The binder covers a mostly helical, largely hydrophobic surface on cytokinin riboside 5'-monophosphate phosphoribohydrolase from Bacteroidaceae, along with neighbouring loops and a few charged side chains. All structures and binding effects described here are predicted by computation, not measured.

Target sequence: MKKIGIFCSASESIDKMYFDSARQIGEWIGQTGKTLIYGGASLGLMECVARAVKENGGKVIGVVPTLLEEKNSVSTQPDEIIHTLNLSDRKNVMTEKSDILVALPGGVGTLDEIFHVIAAASIGYHQKKVIFYNEYGFYDELLKALGTLESKGFARKPFSTYYEVANTLEELKEKIY

Starting minibinder, 73 residues: SKLEGIDLDAFFDQFGIESEDDAERLTFPVVLAFLKRYLREFVGKITQEELFADFVEFTEAFEDYLARKLASQ

Modelled complex:
């Protein structure tokens, strides 16, 4: 049973097209009997994807820092909640529990999670990649900047060691399946 | 880290973030501005591992800055 870790926005004001994309991904995860690992918040794309997985027969695991649990709304979608000491533990647990990690559109918190996964892989803590879900080109400027860093000689290994890009739902399905 | 000598609060202040909507809208501009400055200052001086660790440190500092900046709102 494949476990899919998802990092994404908690913003309620993000464009509807990103909600439609998150729903479609969640539907596929649920319909194929996979497990979602996510941040457990009842907001934005996080809630959207978790609901879609549950409604389509998939398992949902939320990873929630205990202190933030007291301050934030925790989603009711999870079948299981893993409580962590802090945000750093949350990122470590999500990385450890997930077979594949996917970044949907998001803000600085999502970027922090992405770079945490990449940085840990670069020093040998794991061998997992992040898949940037780049529908509508959301990550284009970031990816160009990373490519520039690679071309300027910051890469002892190709940066494609640490991440992949899926520009469509079908590409994402192929990289997960 | 290479970020120890950089006044990150002053760096973040120049973007004028006043709300959570601002934070969302300006996240990529701030990150890209940092990457451009970082590239200019440190090209040829750091390892790939240090680069990625500094990116994590930067995004954690940015999250902390936003939490402090927006806490009274």
């Amino acid at each position: 049973m494949k476990k899919i870790g998802i990092f994404c926005s908690a913003s309620e004001s993000i464009d509807k097209m990103y909600f439609d994309s998150a729903r479609q991904i969640g539907e596929w995860i649920g319909q194929t009997g996979k497990t979602l690992i996510y941040g457990g918040a009842s907001l934005g794309l996080m809630e959207c994807v978790a609901r879609a997985v549950k409604e389509n027969g998939g398992k949902v695991i939320g990873v929630v820092p205990t202190l933030l649990e007291e301050k934030n709304s925790v989603s009711t979608q999870p079948d299981e909640i893993i409580h962590t000491l802090n945000l750093s533990d949350r990122k470590n647990v999500m990385t450890e529990k997930s077979d594949i990690l996917v970044a949907l559109p998001g803000g600085v918190g999502t970027l922090d999670e992405i770079f945490h996964v990449i940085a840990a892989a670069s020093i040998g803590y794991h061998q997992k990649k992040v898949i940037f879900y780049n529908e509508y080109g959301f990550y284009d400027e970031l990816l160009k900047a990373l490519g520039t860093l690679e071309s300027k000689g910051f890469a002892r290994k190709p940066f494609s060691t640490y991440y992949e890009v899926a520009n469509t739902l079908e590409e994402l399905k192929e990289k997960i399946y | 880290s290479k970020l120890e000598g950089i006044d990150l609060d002053a760096f973040f202040d120049q973007f004028g973030i006043e709300s959570e909507d601002d934070a969302e809208r300006l996240t990529f501009p701030v990150v890209l501005a940092f990457l451009k400055r970082y590239l200019r200052e440190f090209v040829g001086k750091i390892t790939q591992e240090e680069l990625f660790a500094d990116f994590v440190e930067f995004t954690e500092a940015f999250e902390d800055y936003l939490a402090r900046k927006l806490a009274s709102q």

The binder uses its second and third helices and the loop between them. Helix 2 runs from target V108 and L111 toward L149, the loop sits against target F154, and helix 3 returns past target I118 and F115 to D112.

## Variant 1: F52V

With F52V, computed binding goes down sharply from the starting design. Binder F52, on helix 3, rests its ring among target I118, A119, S122, F159 and Y162. Valine is probably too short to fill that pocket, and its branched side chain is less suited to a helix. The variant cannot be placed reliably on the target, so there are no new contacts to check this against.

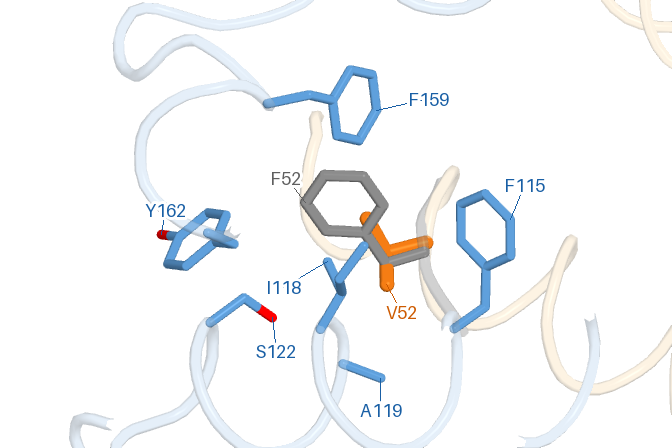
F52V near target I118, A119, F159 and Y162, with the old side chain in gray, the new one in orange and target residues in blue. Dashes in these pictures mark polar contacts in a single prediction; the text counts only contacts that most of the models share.

## Variant 2: F28R

F28R leaves computed binding about level with the start and is not kept. On binder helix 2, F28 lies against target L111, F138 and Y139. Arginine keeps only F138 and adds a hydrogen bond to its backbone. Elsewhere, binder L35 reaches target A145, and binder Q48 gains hydrogen bonds to target Y162 and the R156 backbone. These gains may offset the lost hydrophobic contact.

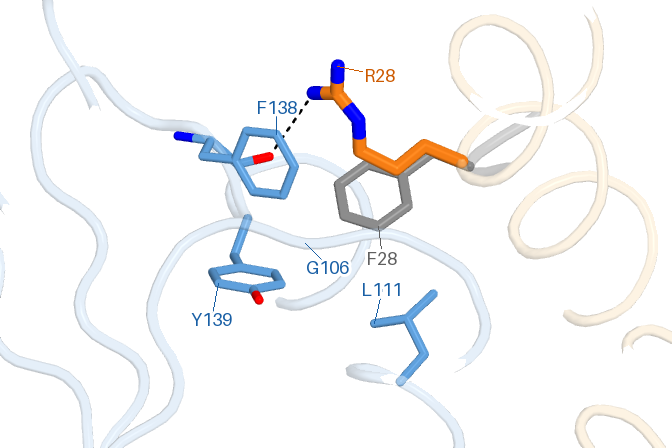
F28R beside target L111, F138 and Y139.

## Variant 3: F28M

The predicted effect of F28M is strongly positive, making this the best design so far. Methionine touches the same target residues as phenylalanine did: L111, F138 and Y139. Its flexible, nonpolar chain plausibly fits them better than a rigid ring. Binder L51 also meets target L149, and binder Q48 gains the hydrogen bonds seen with F28R. Since that variant was neutral, those bonds alone are unlikely to explain the gain.

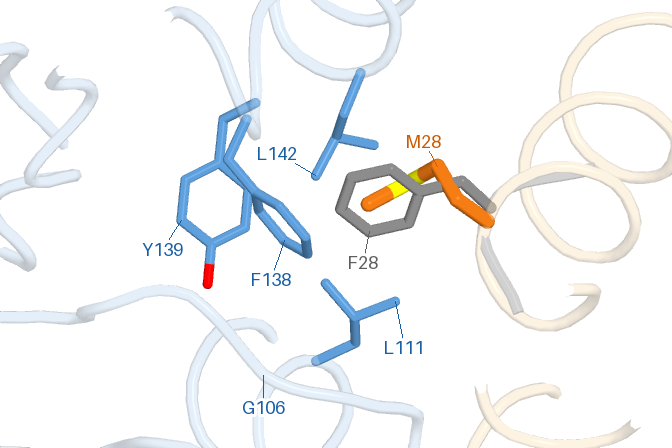
F28M with target L111, F138, Y139 and L142.

## Variant 4: Q48L

Adding Q48L to the F28M design sends computed binding down. Early in binder helix 3, Q48 hydrogen-bonds to target Y162 and the backbone of R156 and K157. Leucine makes nonpolar contact with target A155, F159 and Y162, but its side chain cannot form those bonds. This target loop seems to need a polar partner, so glutamine stays.

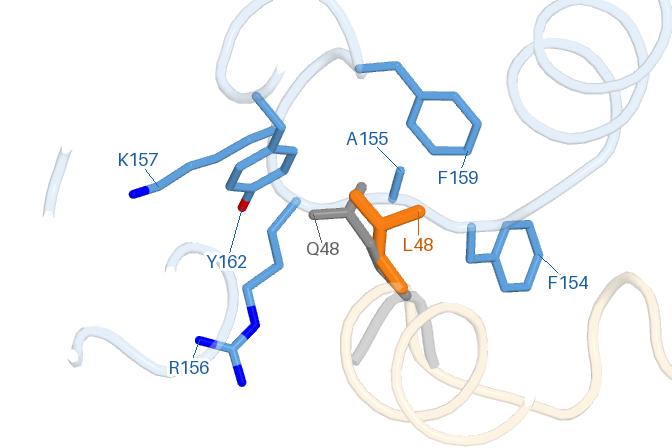
Q48L next to target A155, R156, K157, F159 and Y162.

## Variant 5: E60P

E60P has a large negative predicted effect relative to the F28M design. Binder E60 forms a salt bridge with target K91, and with proline there, no dependable bound arrangement emerges. Proline removes the charge and lacks the backbone NH that a helix needs, so it may both break the bridge and distort helix 3.

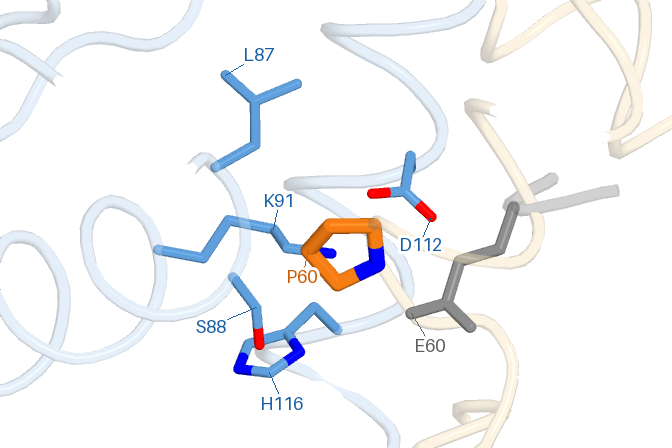
E60P laid onto the earlier design's pose, near target K91, D112 and H116.

## Variant 6: E60Y

Computed binding also goes far down with E60Y. Tyrosine loses the salt bridge to target K91 and only grazes target D112. Helices tolerate tyrosine much better than proline, which points to the missing charge pair as a shared cause. Glutamate appears worth having even beside the like charge of target D112.

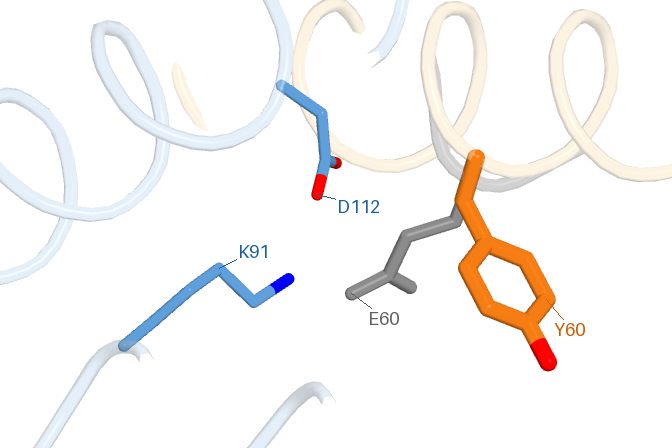
E60Y with target K91 and D112.

## Variant 7: V31R

For V31R, the predicted effect is strongly negative, and the F28M design remains the best so far. Binder V31, on helix 2, makes a compact hydrophobic contact with target L111. The arginine variant yields no trustworthy model of the complex. A likely reason is that a long, charged side chain is hard to bury in this nonpolar spot.

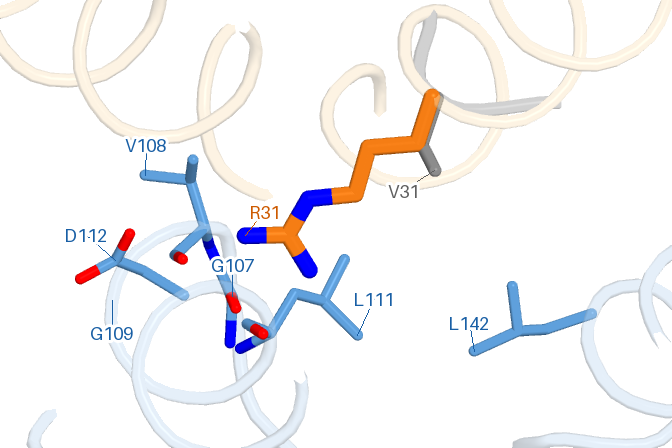
V31R superimposed on the earlier design's pose, with target V108, L111, D112 and L142.

## Variant 8: F55L

F55L takes computed binding up, and F28M+F55L becomes the best design so far. On binder helix 3, F55 touches target F115 and L149, whereas leucine touches only F115. The contacts do not explain the improvement, though leucine favors helices and may sit more comfortably against the target ring.

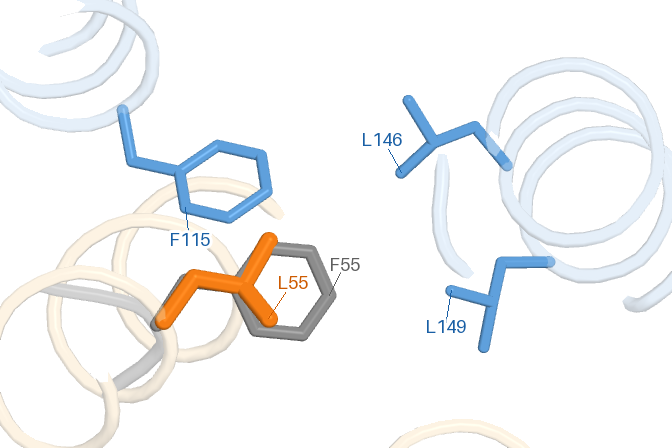
F55L among target F115, L146 and L149.

## Variant 9: E49D

The predicted effect of E49D on F28M+F55L is roughly neutral, so it is not carried forward. The shorter acid on binder helix 3 keeps the salt bridge to target R156 but no longer reaches S122 or I123. Binder Q48 loses its hydrogen bonds to the target R156 and K157 backbone, while binder L35 and F52 gain hydrophobic contacts. The changes may simply cancel.

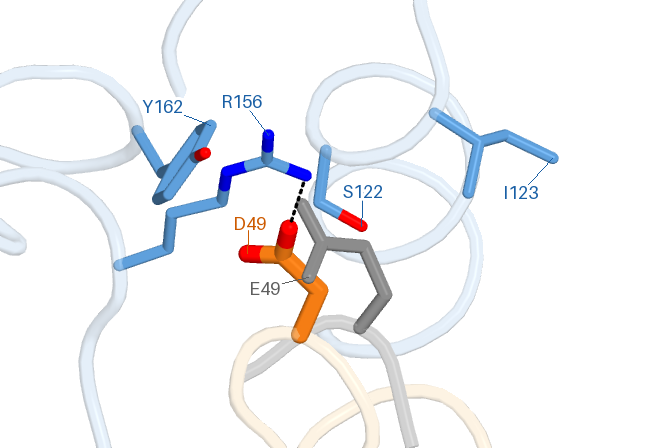
E49D near target S122, I123 and R156.

## Variant 10: M28W

Computed binding goes down when M28W is added. Tryptophan keeps methionine's contacts with target L111, F138 and Y139 and also reaches L142, but binder L66 loses touch with target V108. The bulky ring may shift how the binder sits. Together with the phenylalanine and arginine results, this suggests a site that prefers a side chain both flexible and nonpolar.

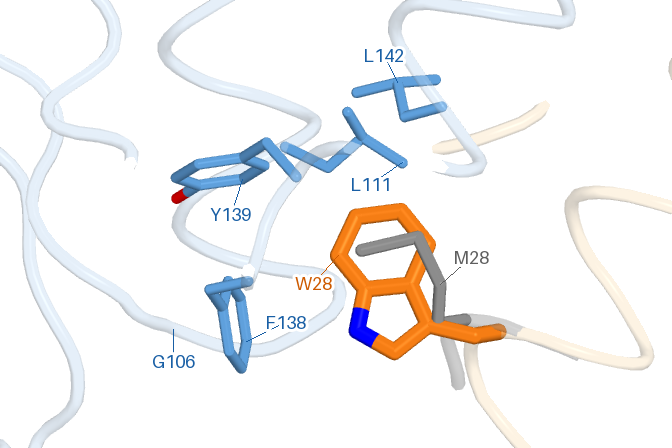
M28W against target L111, F138, Y139 and L142.

## Variant 11: F52V with F28M+F55L

F52V, now made in F28M+F55L, again has a strongly negative predicted effect. This time the contacts can be read: valine still meets target I118, A119 and F159 but loses S122 and Y162. Binder Y38 and L39 also come away from target F154. That supports the idea of an underfilled pocket, with loosening that spreads to nearby contacts.

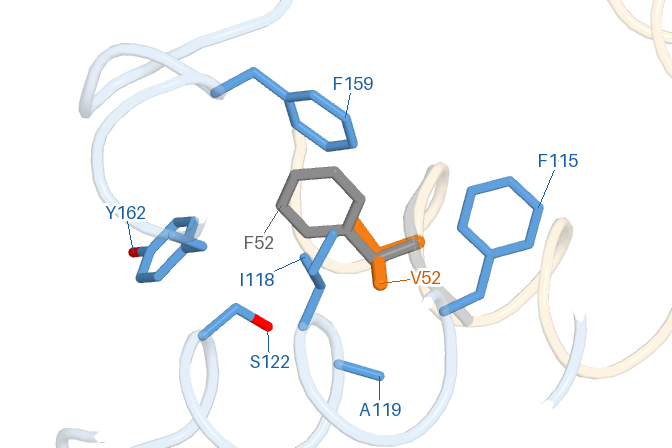
F52V with target I118, A119, S122, F159 and Y162.

## Variant 12: E24R

E24R makes little difference to computed binding. In the best design so far, E24 on binder helix 2 hydrogen-bonds to target S11, S13 and the backbone of I14. Arginine gives up those bonds and simply leans on S13. They may be worth little overall, as is common where water can supply alternative partners.

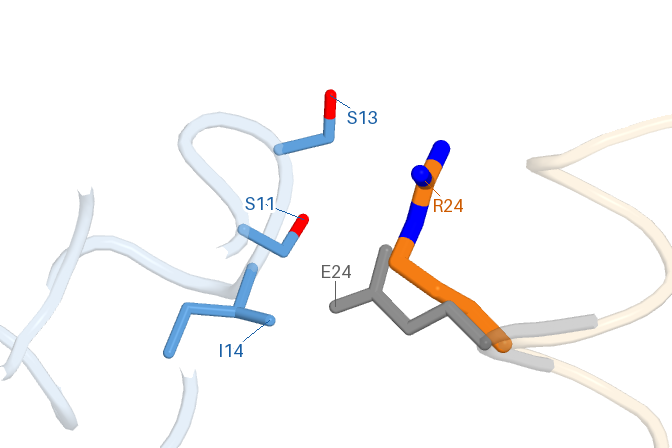
E24R beside target S11, S13 and I14.

## Variant 13: E24K

With E24K, computed binding again holds about steady. Lysine has a hydrogen bond to target S13 but none to S11 or I14. As neither charge reversal matters much, this target loop appears to have little charge preference. The binder keeps E24.

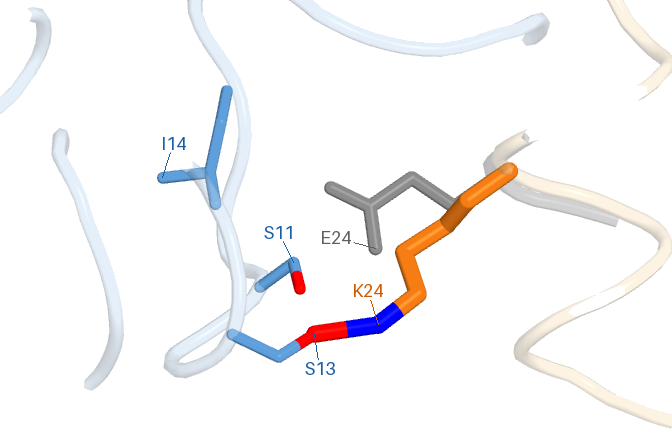
E24K beside target S11, S13 and I14.

## Variant 14: T59N

The predicted effect of T59N is negative against F28M+F55L. On binder helix 3, T59 nestles against target L111, D112 and F115 and hydrogen-bonds to D112. Asparagine keeps those neighbours but bonds to the backbone of target V108 instead. Threonine probably suits this mixed site because it offers a hydroxyl to the acid and a methyl group to the nonpolar surroundings.

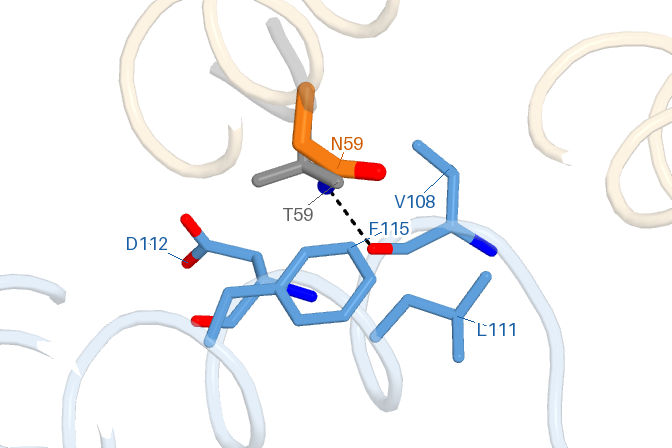
T59N among target V108, L111, D112 and F115.

## Variant 15: I46A

Computed binding goes up with I46A, which is kept alongside F28M+F55L. In the binder loop between helices 2 and 3, isoleucine and alanine both touch target F154. With alanine, binder L35 also reaches target L149. The smaller side chain may let the loop and helix 2 settle more closely onto the target.

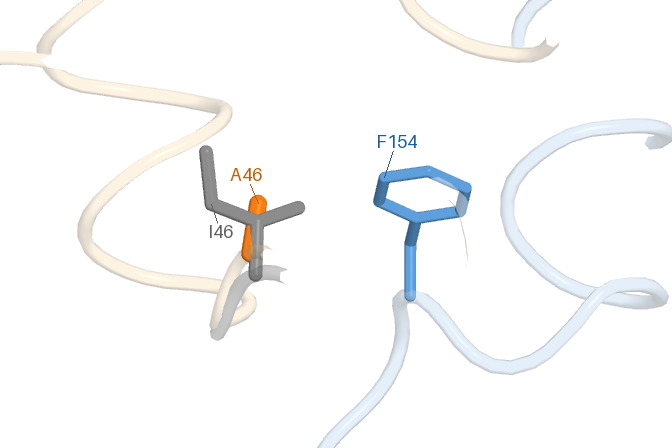
I46A next to target F154.

## What the predictions favor

The best design overall is F28M+F55L+I46A. Its computed binding is far above that of the start, and its interface is modelled with confidence.

Final sequence: SKLEGIDLDAFFDQFGIESEDDAERLTMPVVLAFLKRYLREFVGKATQEELFADLVEFTEAFEDYLARKLASQ

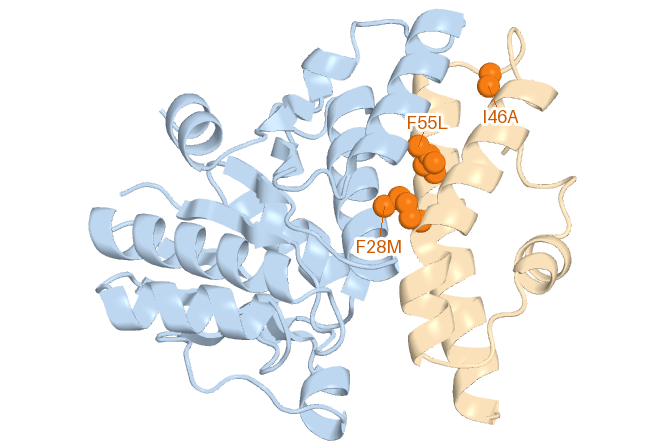
The final complex, with the target in pale blue, the binder in pale orange and the side chains of F28M+F55L+I46A as orange spheres.

The predictions favor a hydrophobic binder face with each side chain sized to its site. Binder position 52 wants a large ring for the pocket around target I118, F159 and Y162. Elsewhere, less bulk does better: flexible methionine at binder 28 against target L111, F138 and Y139, leucine at binder 55 against target F115, and alanine at binder 46 beside target F154. Compact, nonpolar valine suits binder 31.

The polar pairings to preserve are binder Q48 with the target backbone at R156 and K157, binder T59 with target D112, and binder E60 with target K91. Binder position 24 tolerates either charge, and 49 accepts either acid. On the binder, the predictions argue against valine at 52, arginine at 31, tryptophan at 28, leucine at 48, asparagine at 59, and giving up the acid at 60.